Designing a minibinder against MoaB

The target is the archaeal molybdenum cofactor biosynthesis protein MoaB: MVSLSYSEHKSRAFGDIRFGIVTCSSSRSEALRRGDVVVDESGDLSVSIVTRSGFQVRYRKLVSDDIFDIRYSIVEAAKCGVDILVLIGGTGVSPTDVTVEALKPLMDKEIPGFGELFRKISFEEIGSGAMLSRAFACIAEGMIVFALPGSPHAVALALEKLIIPEAGHLILHLKR

The starting binder has 72 residues: SREEMLKDLMEDMDRELKRLGISEDDIRFLRRLMRIFAKYADDDGDDESSVKILKKYFEKALKKYFEEKARR

Predicted complex (target, then binder):
Amino acid sequence: MVSLSYSEHKSRAFGDIRFGIVTCSSSRSEALRRGDVVVDESGDLSVSIVTRSGFQVRYRKLVSDDIFDIRYSIVEAAKCGVDILVLIGGTGVSPTDVTVEALKPLMDKEIPGFGELFRKISFEEIGSGAMLSRAFACIAEGMIVFALPGSPHAVALALEKLIIPEAGHLILHLKR
Amino acid sequence: SREEMLKDLMEDMDRELKRLGISEDDIRFLRRLMRIFAKYADDDGDDESSVKILKKYFEKALKKYFEEKARR
């Protein structure tokens, strides 16, 4: 009996994977509440990368840098049947960066290799400033959840180099 | 006790949600959200403060829920 290969495993799960994209930005959230036209470049880029890779975006939201709003969106994404949730922004070390604080207590298991690899490839791009990033991944609320820096470059780097290539493998660790 | 106070609060929230006519699916969502906040409410050793914080979160969640519903 030959077990399924890594490649076969990835292929068979490919078409059903549902992404959620949540941008955490207080300034953009306030602008949206005022009725302004809001441009969410990192969120738009994330949707583009995910969909052009053959996956669905099932849930998309723009929230403030607020623990309550972020957790609300996490639970809402889970209700929508999201498999992989991407939280964009709020991963630095300033007092208003609360995305990791919102997410970490909810985790069932950490995926520490994500943060390690992300900071490694980020270092190759931006140098020692990569140490200030708290990019993070875990299993929480029945989803694989990624917390990413807010810049379009960081989002593209994480999605194209790490998340998308492993999406099929990641979802096998969820209870269904 | 603290455990009993939190249980009573969650039961009160459940009754309010049902009285407001919120669907069973949305009640499950709101209960799941409130269980998360109850589990991770910061504990300063004061049970009454924890309950007040959770009541505040419930009001905030309900307000946000109805605001989202009105937009759709």

The site centers on a target helix bearing Phe68, Arg71, Tyr72 and Val75. Around these lie the target's acidic Asp66, Asp69, Glu76 and Glu141, its basic Lys61 and Lys79, and its nonpolar Pro105 and Leu106. The binder meets this surface with its second and third helices.

All structures and outcomes here come from computation, and none from experiment. Each variant is compared with the baseline, the best design so far, and its replacements are kept only if it comes out ahead. Replacements are always in the binder.

What happens with Lys60Ala and Arg72Lys? The variant is inferior by the score. Lys60, in the binder's third helix, forms a salt bridge with target Asp66 and lies against target Phe68, whereas alanine keeps only the ring contact. At the binder's tip, Arg72 sits near the like charge of target Lys61, and its successor makes no lasting contact. Removing a long polar side chain from beside an acid may be the cost, though the two effects cannot be separated.

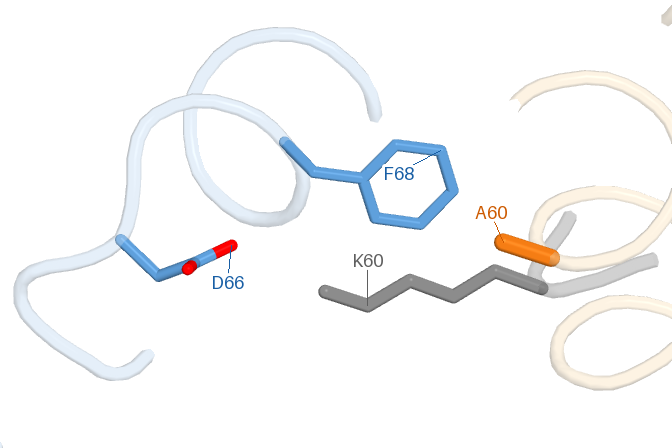
Lys60Ala near target Asp66 and Phe68, with the old side chain gray, the new one orange and target residues blue, as in all close-ups. Only one of the repeated predictions is pictured each time, with dashes for its possible hydrogen bonds; the text counts only contacts that most of the models share.

How do Phe29Trp and Arg32Lys fare? They bring a large predicted loss. In the binder's second helix, Phe29 rests on target Tyr72, Val75, Glu76 and Lys79, while Arg32 touches Val75 and holds Glu141 by a salt bridge and a backbone hydrogen bond. The variant cannot be placed reliably, so its contacts are unknown. Tryptophan may be too bulky, and lysine offers fewer hydrogen bond donors than arginine.

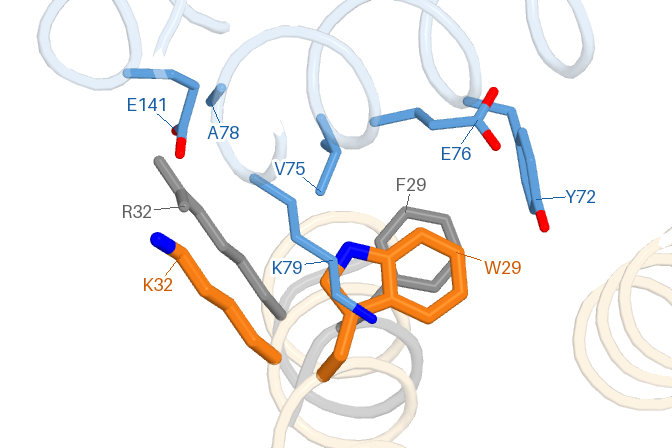
Phe29Trp and Arg32Lys with target Tyr72, Val75, Glu76, Lys79 and Glu141.

What do Lys60Gln and Arg72Gln do? The score is essentially unchanged, and the baseline stays. Binder Gln60 keeps the contact with target Phe68 but gives up the bridge to Asp66, and binder Gln72 has no steady partner. That bridge is evidently not indispensable here. Glutamine, still long and polar, may stand in for lysine better than alanine does.

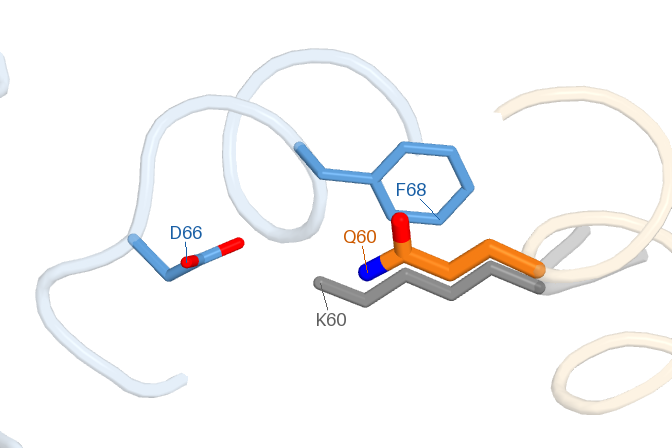
Lys60Gln beside target Asp66 and Phe68.

Now take Phe37Val, Tyr57Asp and Lys60Arg together: how do they compare? This variant outperforms the baseline in silico and takes its place. Binder Arg60 bridges to target Asp69 as well as Asp66, still lying against Phe68. The smaller Val37 and Asp57 also keep touching target Phe68, although position 37 no longer reaches Arg71. Elsewhere, binder Arg32 loses its backbone hydrogen bond to target Glu141, and Leu33 and Ile36 shed some packing. Arginine's broad charged group plausibly suits the paired acids, but less crowding around the ring could matter too.

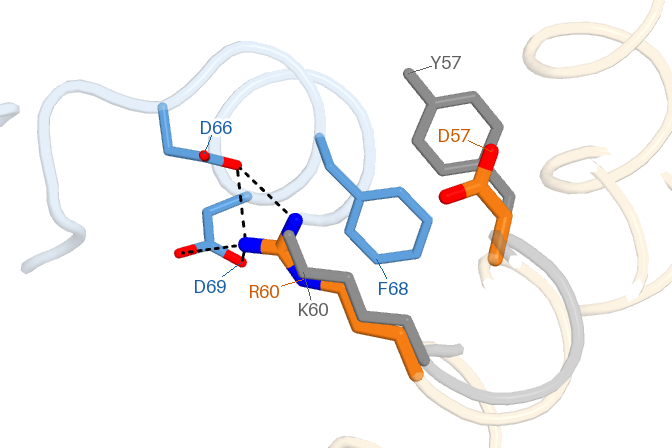
Lys60Arg and Tyr57Asp with target Asp66, Phe68 and Asp69.

What follows from Leu33Val and Arg60Thr? The result is far inferior by the score. Binder Val33, in the second helix, keeps leucine's contact with target Tyr72 and adds Val75. Thr60 still touches target Phe68 but makes no bridge to Asp66 or Asp69. The lost charge pairing is the more visible explanation, though both new residues are also beta-branched and generally less comfortable in a helix.

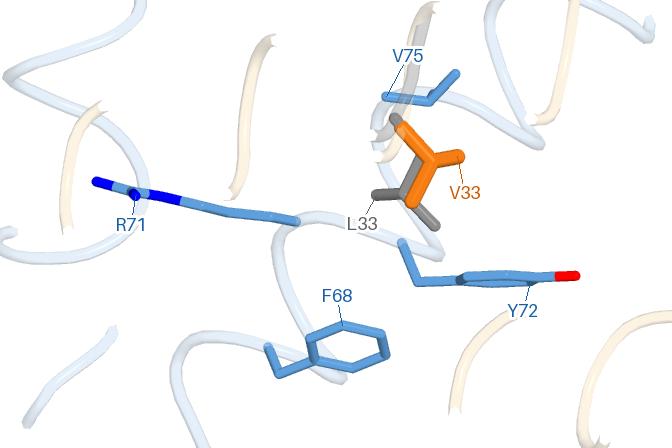
Leu33Val among target Phe68, Arg71, Tyr72 and Val75.

Where do Phe29Met and Lys64Ile lead? They give a predicted gain and enter the baseline. Binder Met29 keeps target Val75, Glu76 and Lys79 but leaves Tyr72, which binder Leu30 now touches. In the third helix, Lys64 was packing on target Tyr72, and isoleucine covers Phe68 as well. Binder Leu33 gains target Phe68 and Arg71, while Arg32 comes away from Val75. The pattern suggests that aliphatic side chains fit well around the target's rings, without showing which replacement matters more.

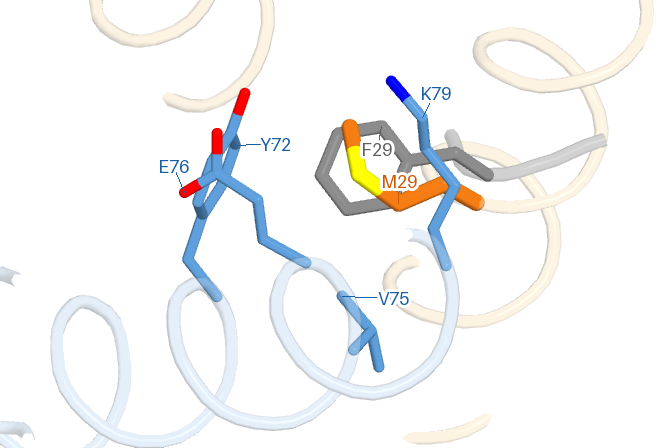
Phe29Met with target Tyr72, Val75, Glu76 and Lys79.

What is the effect of Asp26Tyr and Ile64Met? The variant underperforms badly in silico. Asp26, in the binder's second helix, forms a salt bridge with target Lys79, and tyrosine trades this for a hydrogen bond to target Tyr72, with which binder Leu30 loses touch. Met64 keeps isoleucine's partners and adds target Asp69, and binder Ala61 picks up Tyr72. The new contacts apparently cannot make up for the missing charge pair or the rearranged packing.

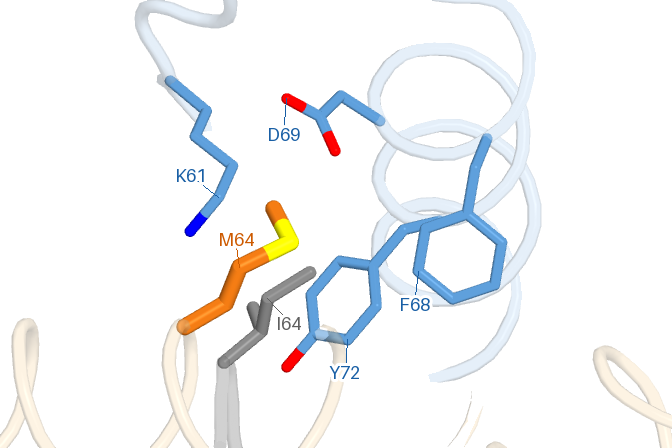
Ile64Met with target Lys61, Phe68, Asp69 and Tyr72.

How does the design respond to Asp57Asn and Arg60Leu? The predicted loss is large, and no dependable binding geometry emerges. In the baseline, both binder residues touch target Phe68. Asparagine keeps aspartate's size while removing its charge, and leucine can pair with neither target Asp66 nor Asp69. A purely nonpolar group beside those acids is the likelier problem, although this is an inference.

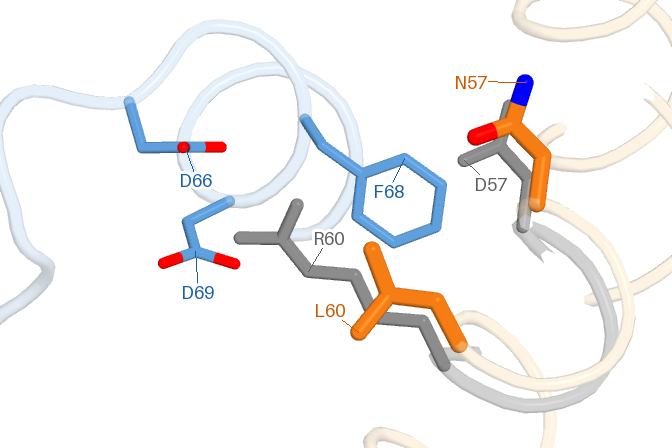
Arg60Leu and Asp57Asn with target Asp66, Phe68 and Asp69, the variant laid onto the earlier design's pose.

What about Leu33Tyr with Ala61Met? By the score, it is much inferior. Binder Leu33 nestles among target Phe68, Arg71, Tyr72 and Val75. Tyrosine keeps the latter residues but swaps packing on Phe68 for a hydrogen bond to its backbone. In the third helix, binder Ala61 touches target Phe68, whereas methionine meets Tyr72 instead, and binder Val37 loses Phe68 too. The added bulk seems to disrupt the fit around that ring.

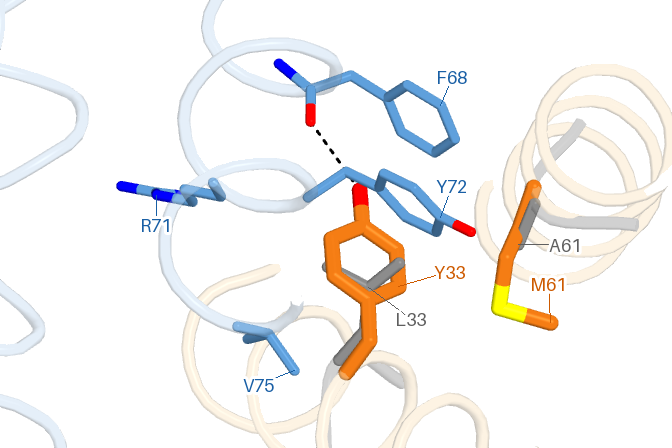
Leu33Tyr and Ala61Met with target Phe68, Arg71, Tyr72 and Val75.

What comes of Met29Arg, Ile64Phe and Glu68Trp? They underperform by a wide margin in silico, leaving the binder's placement uncertain. Arginine would bring positive charge to where binder Met29 touches target Lys79, and phenylalanine would add bulk where Ile64 fits against target Phe68 and Tyr72. Tryptophan removes the acid through which binder Glu68, late in the third helix, pairs with target Lys61. Any of these could be responsible.

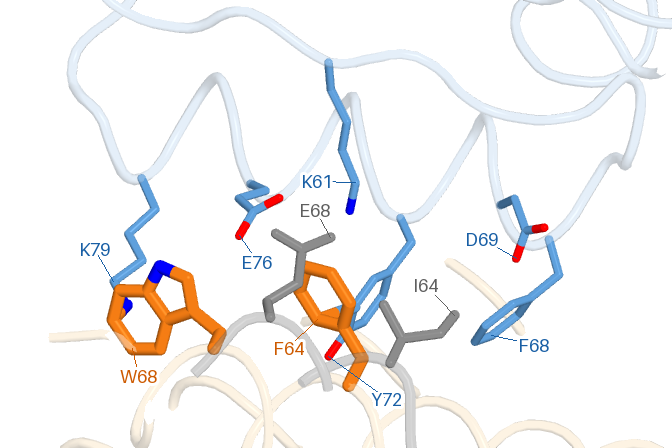
Ile64Phe and Glu68Trp with target Lys61, Phe68, Asp69, Tyr72, Glu76 and Lys79.

How do Leu33Phe and Ala61Pro compare with the baseline? A large predicted loss results, with no trustworthy model of the complex. Binder Leu33 and Ala61 both contact target Phe68. A rigid ring at 33 may crowd the space that leucine fills, while proline lacks the backbone hydrogen bond donor a helix needs and could distort the third helix.

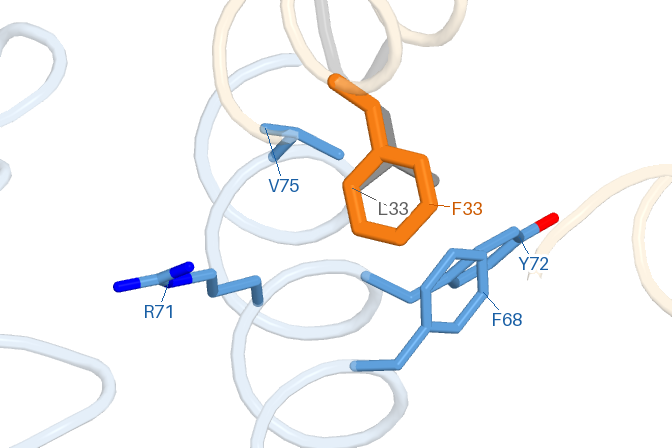
Leu33Phe with target Phe68, Arg71, Tyr72 and Val75, the variant laid onto the earlier design's pose.

What happens with Leu9Ala, Tyr40Ala and Lys56Arg? The variant is about level in silico and is not kept. Binder positions 9 and 56 have no lasting target contact before or after. Tyr40, in the second helix, packs on target Pro105 and Leu106 and hydrogen bonds to the Pro105 backbone, whereas alanine only grazes Arg71 and Pro105. This edge of the interface seems to contribute little, unless the other replacements compensate.

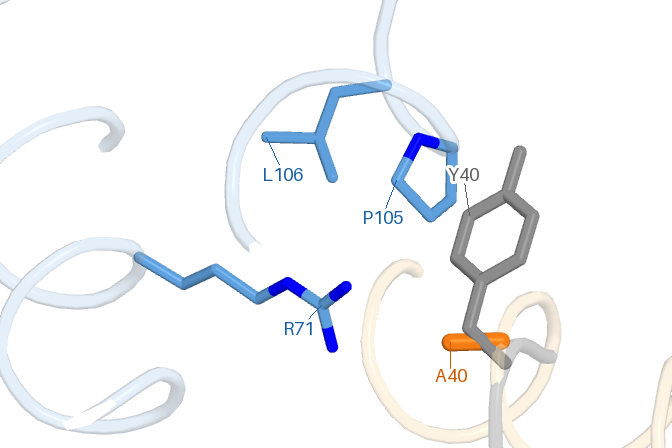
Tyr40Ala with target Arg71, Pro105 and Leu106.

Where do Asp26Leu and Ala61Met leave the design? It is far inferior by the score, and its position on the target is unresolved. Leucine cannot reproduce binder Asp26's salt bridge with target Lys79, and methionine needs more room than binder Ala61 takes beside target Phe68. Both positions have changed in earlier large losses, but never alone, so the blame remains unassigned.

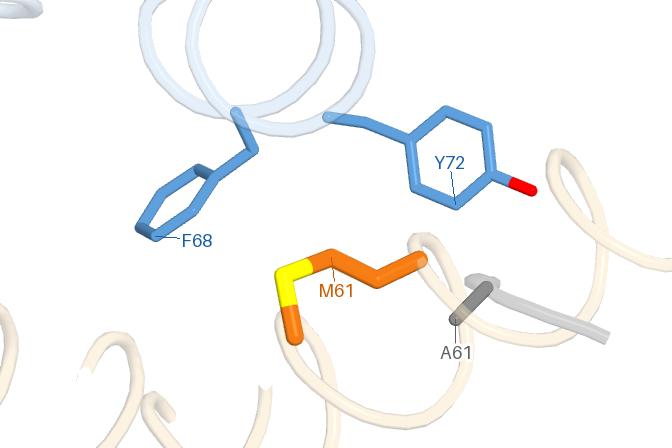
Ala61Met beside target Phe68 and Tyr72.

What do Val37Ala and Arg60His bring? The predicted loss is large. Binder Ala37 no longer reaches target Phe68. His60 keeps its contact with that ring, but offers a hydrogen bond to target Asp69 in place of the bridges to Asp66 and Asp69. Histidine is shorter than arginine and mostly uncharged, so both packing and charge pairing probably suffer.

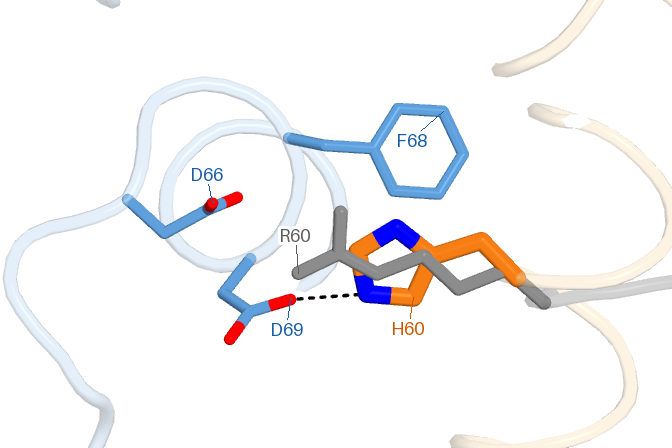
Arg60His with target Asp66, Phe68 and Asp69.

How do Arg32Lys, Asp57Tyr and Glu68Trp perform? They underperform severely in silico. Binder Lys32 preserves the bridge to target Glu141 and adds contact with Val75, and Tyr57 touches target Phe68 as aspartate does. Binder Trp68 packs on target Glu76, removing a like-charge encounter but also the bridge to target Lys61. That broken pair is the clearest change, though renewed bulk at 57 may contribute.

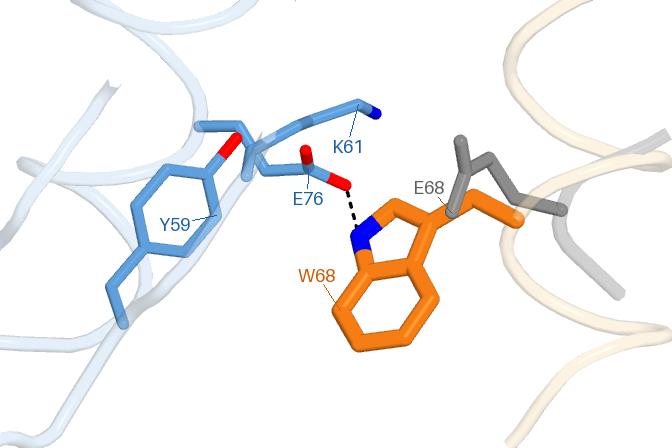
Glu68Trp with target Tyr59, Lys61 and Glu76.

What is the outcome of Met13Phe and Arg72Gln? The variant is superior by the score and becomes the baseline. Neither binder position, 13 in the first helix or 72 at the tip, has a steady target contact before or after, so contacts do not explain the gain. Phenylalanine might improve the binder's internal packing, but that is conjecture.

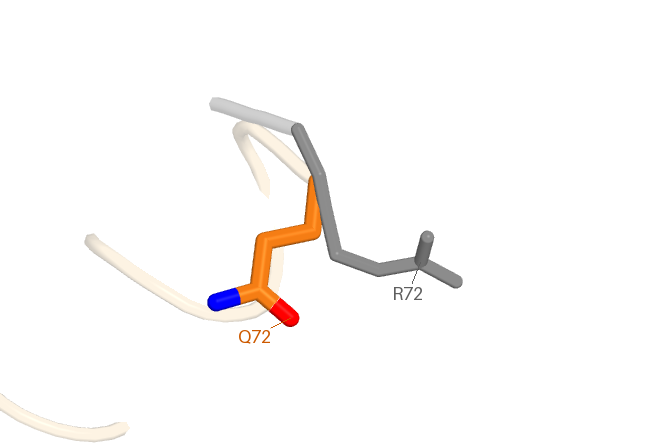
Arg72Gln, with no target residue close enough to be drawn.

This is the best design overall, far superior to the start by the score and with a confidently predicted interface. It carries Met13Phe, Phe29Met, Phe37Val, Tyr57Asp, Lys60Arg, Lys64Ile and Arg72Gln: SREEMLKDLMEDFDRELKRLGISEDDIRMLRRLMRIVAKYADDDGDDESSVKILKKDFERALKIYFEEKARQ

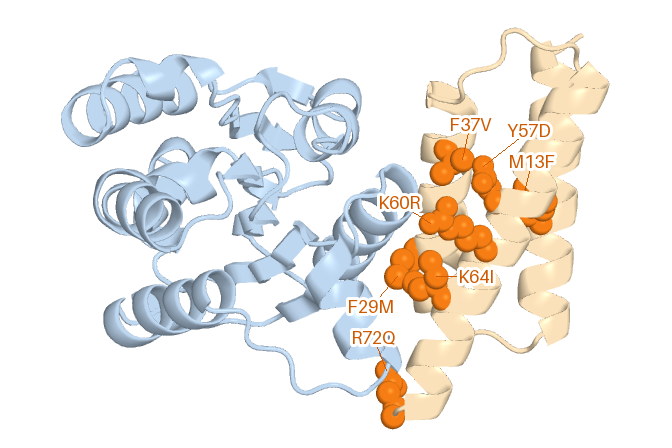
The whole final complex, with the target pale blue, the binder pale orange and side chains that differ from the start as orange spheres.

What does this target want? Since replacements always come in groups, the lessons for single positions are inferences. The predictions favor modest aliphatic side chains around target Phe68, Tyr72 and Val75: methionine at binder position 29, leucine at 30 and 33, valine at 37, alanine at 61 and isoleucine at 64. Binder Asp57 also borders that patch, while Tyr40 at the edge appears dispensable.

Around this center, the predictions favor complementary charges: binder Arg60 for target Asp66 and Asp69, binder Asp26 for target Lys79, binder Arg32 for target Glu141, and binder Glu68 for target Lys61. They disfavor aromatic rings at binder position 33, tryptophan at 29 or 68, methionine or proline at 61, loss of the acid at 26, and short or nonpolar side chains at 60.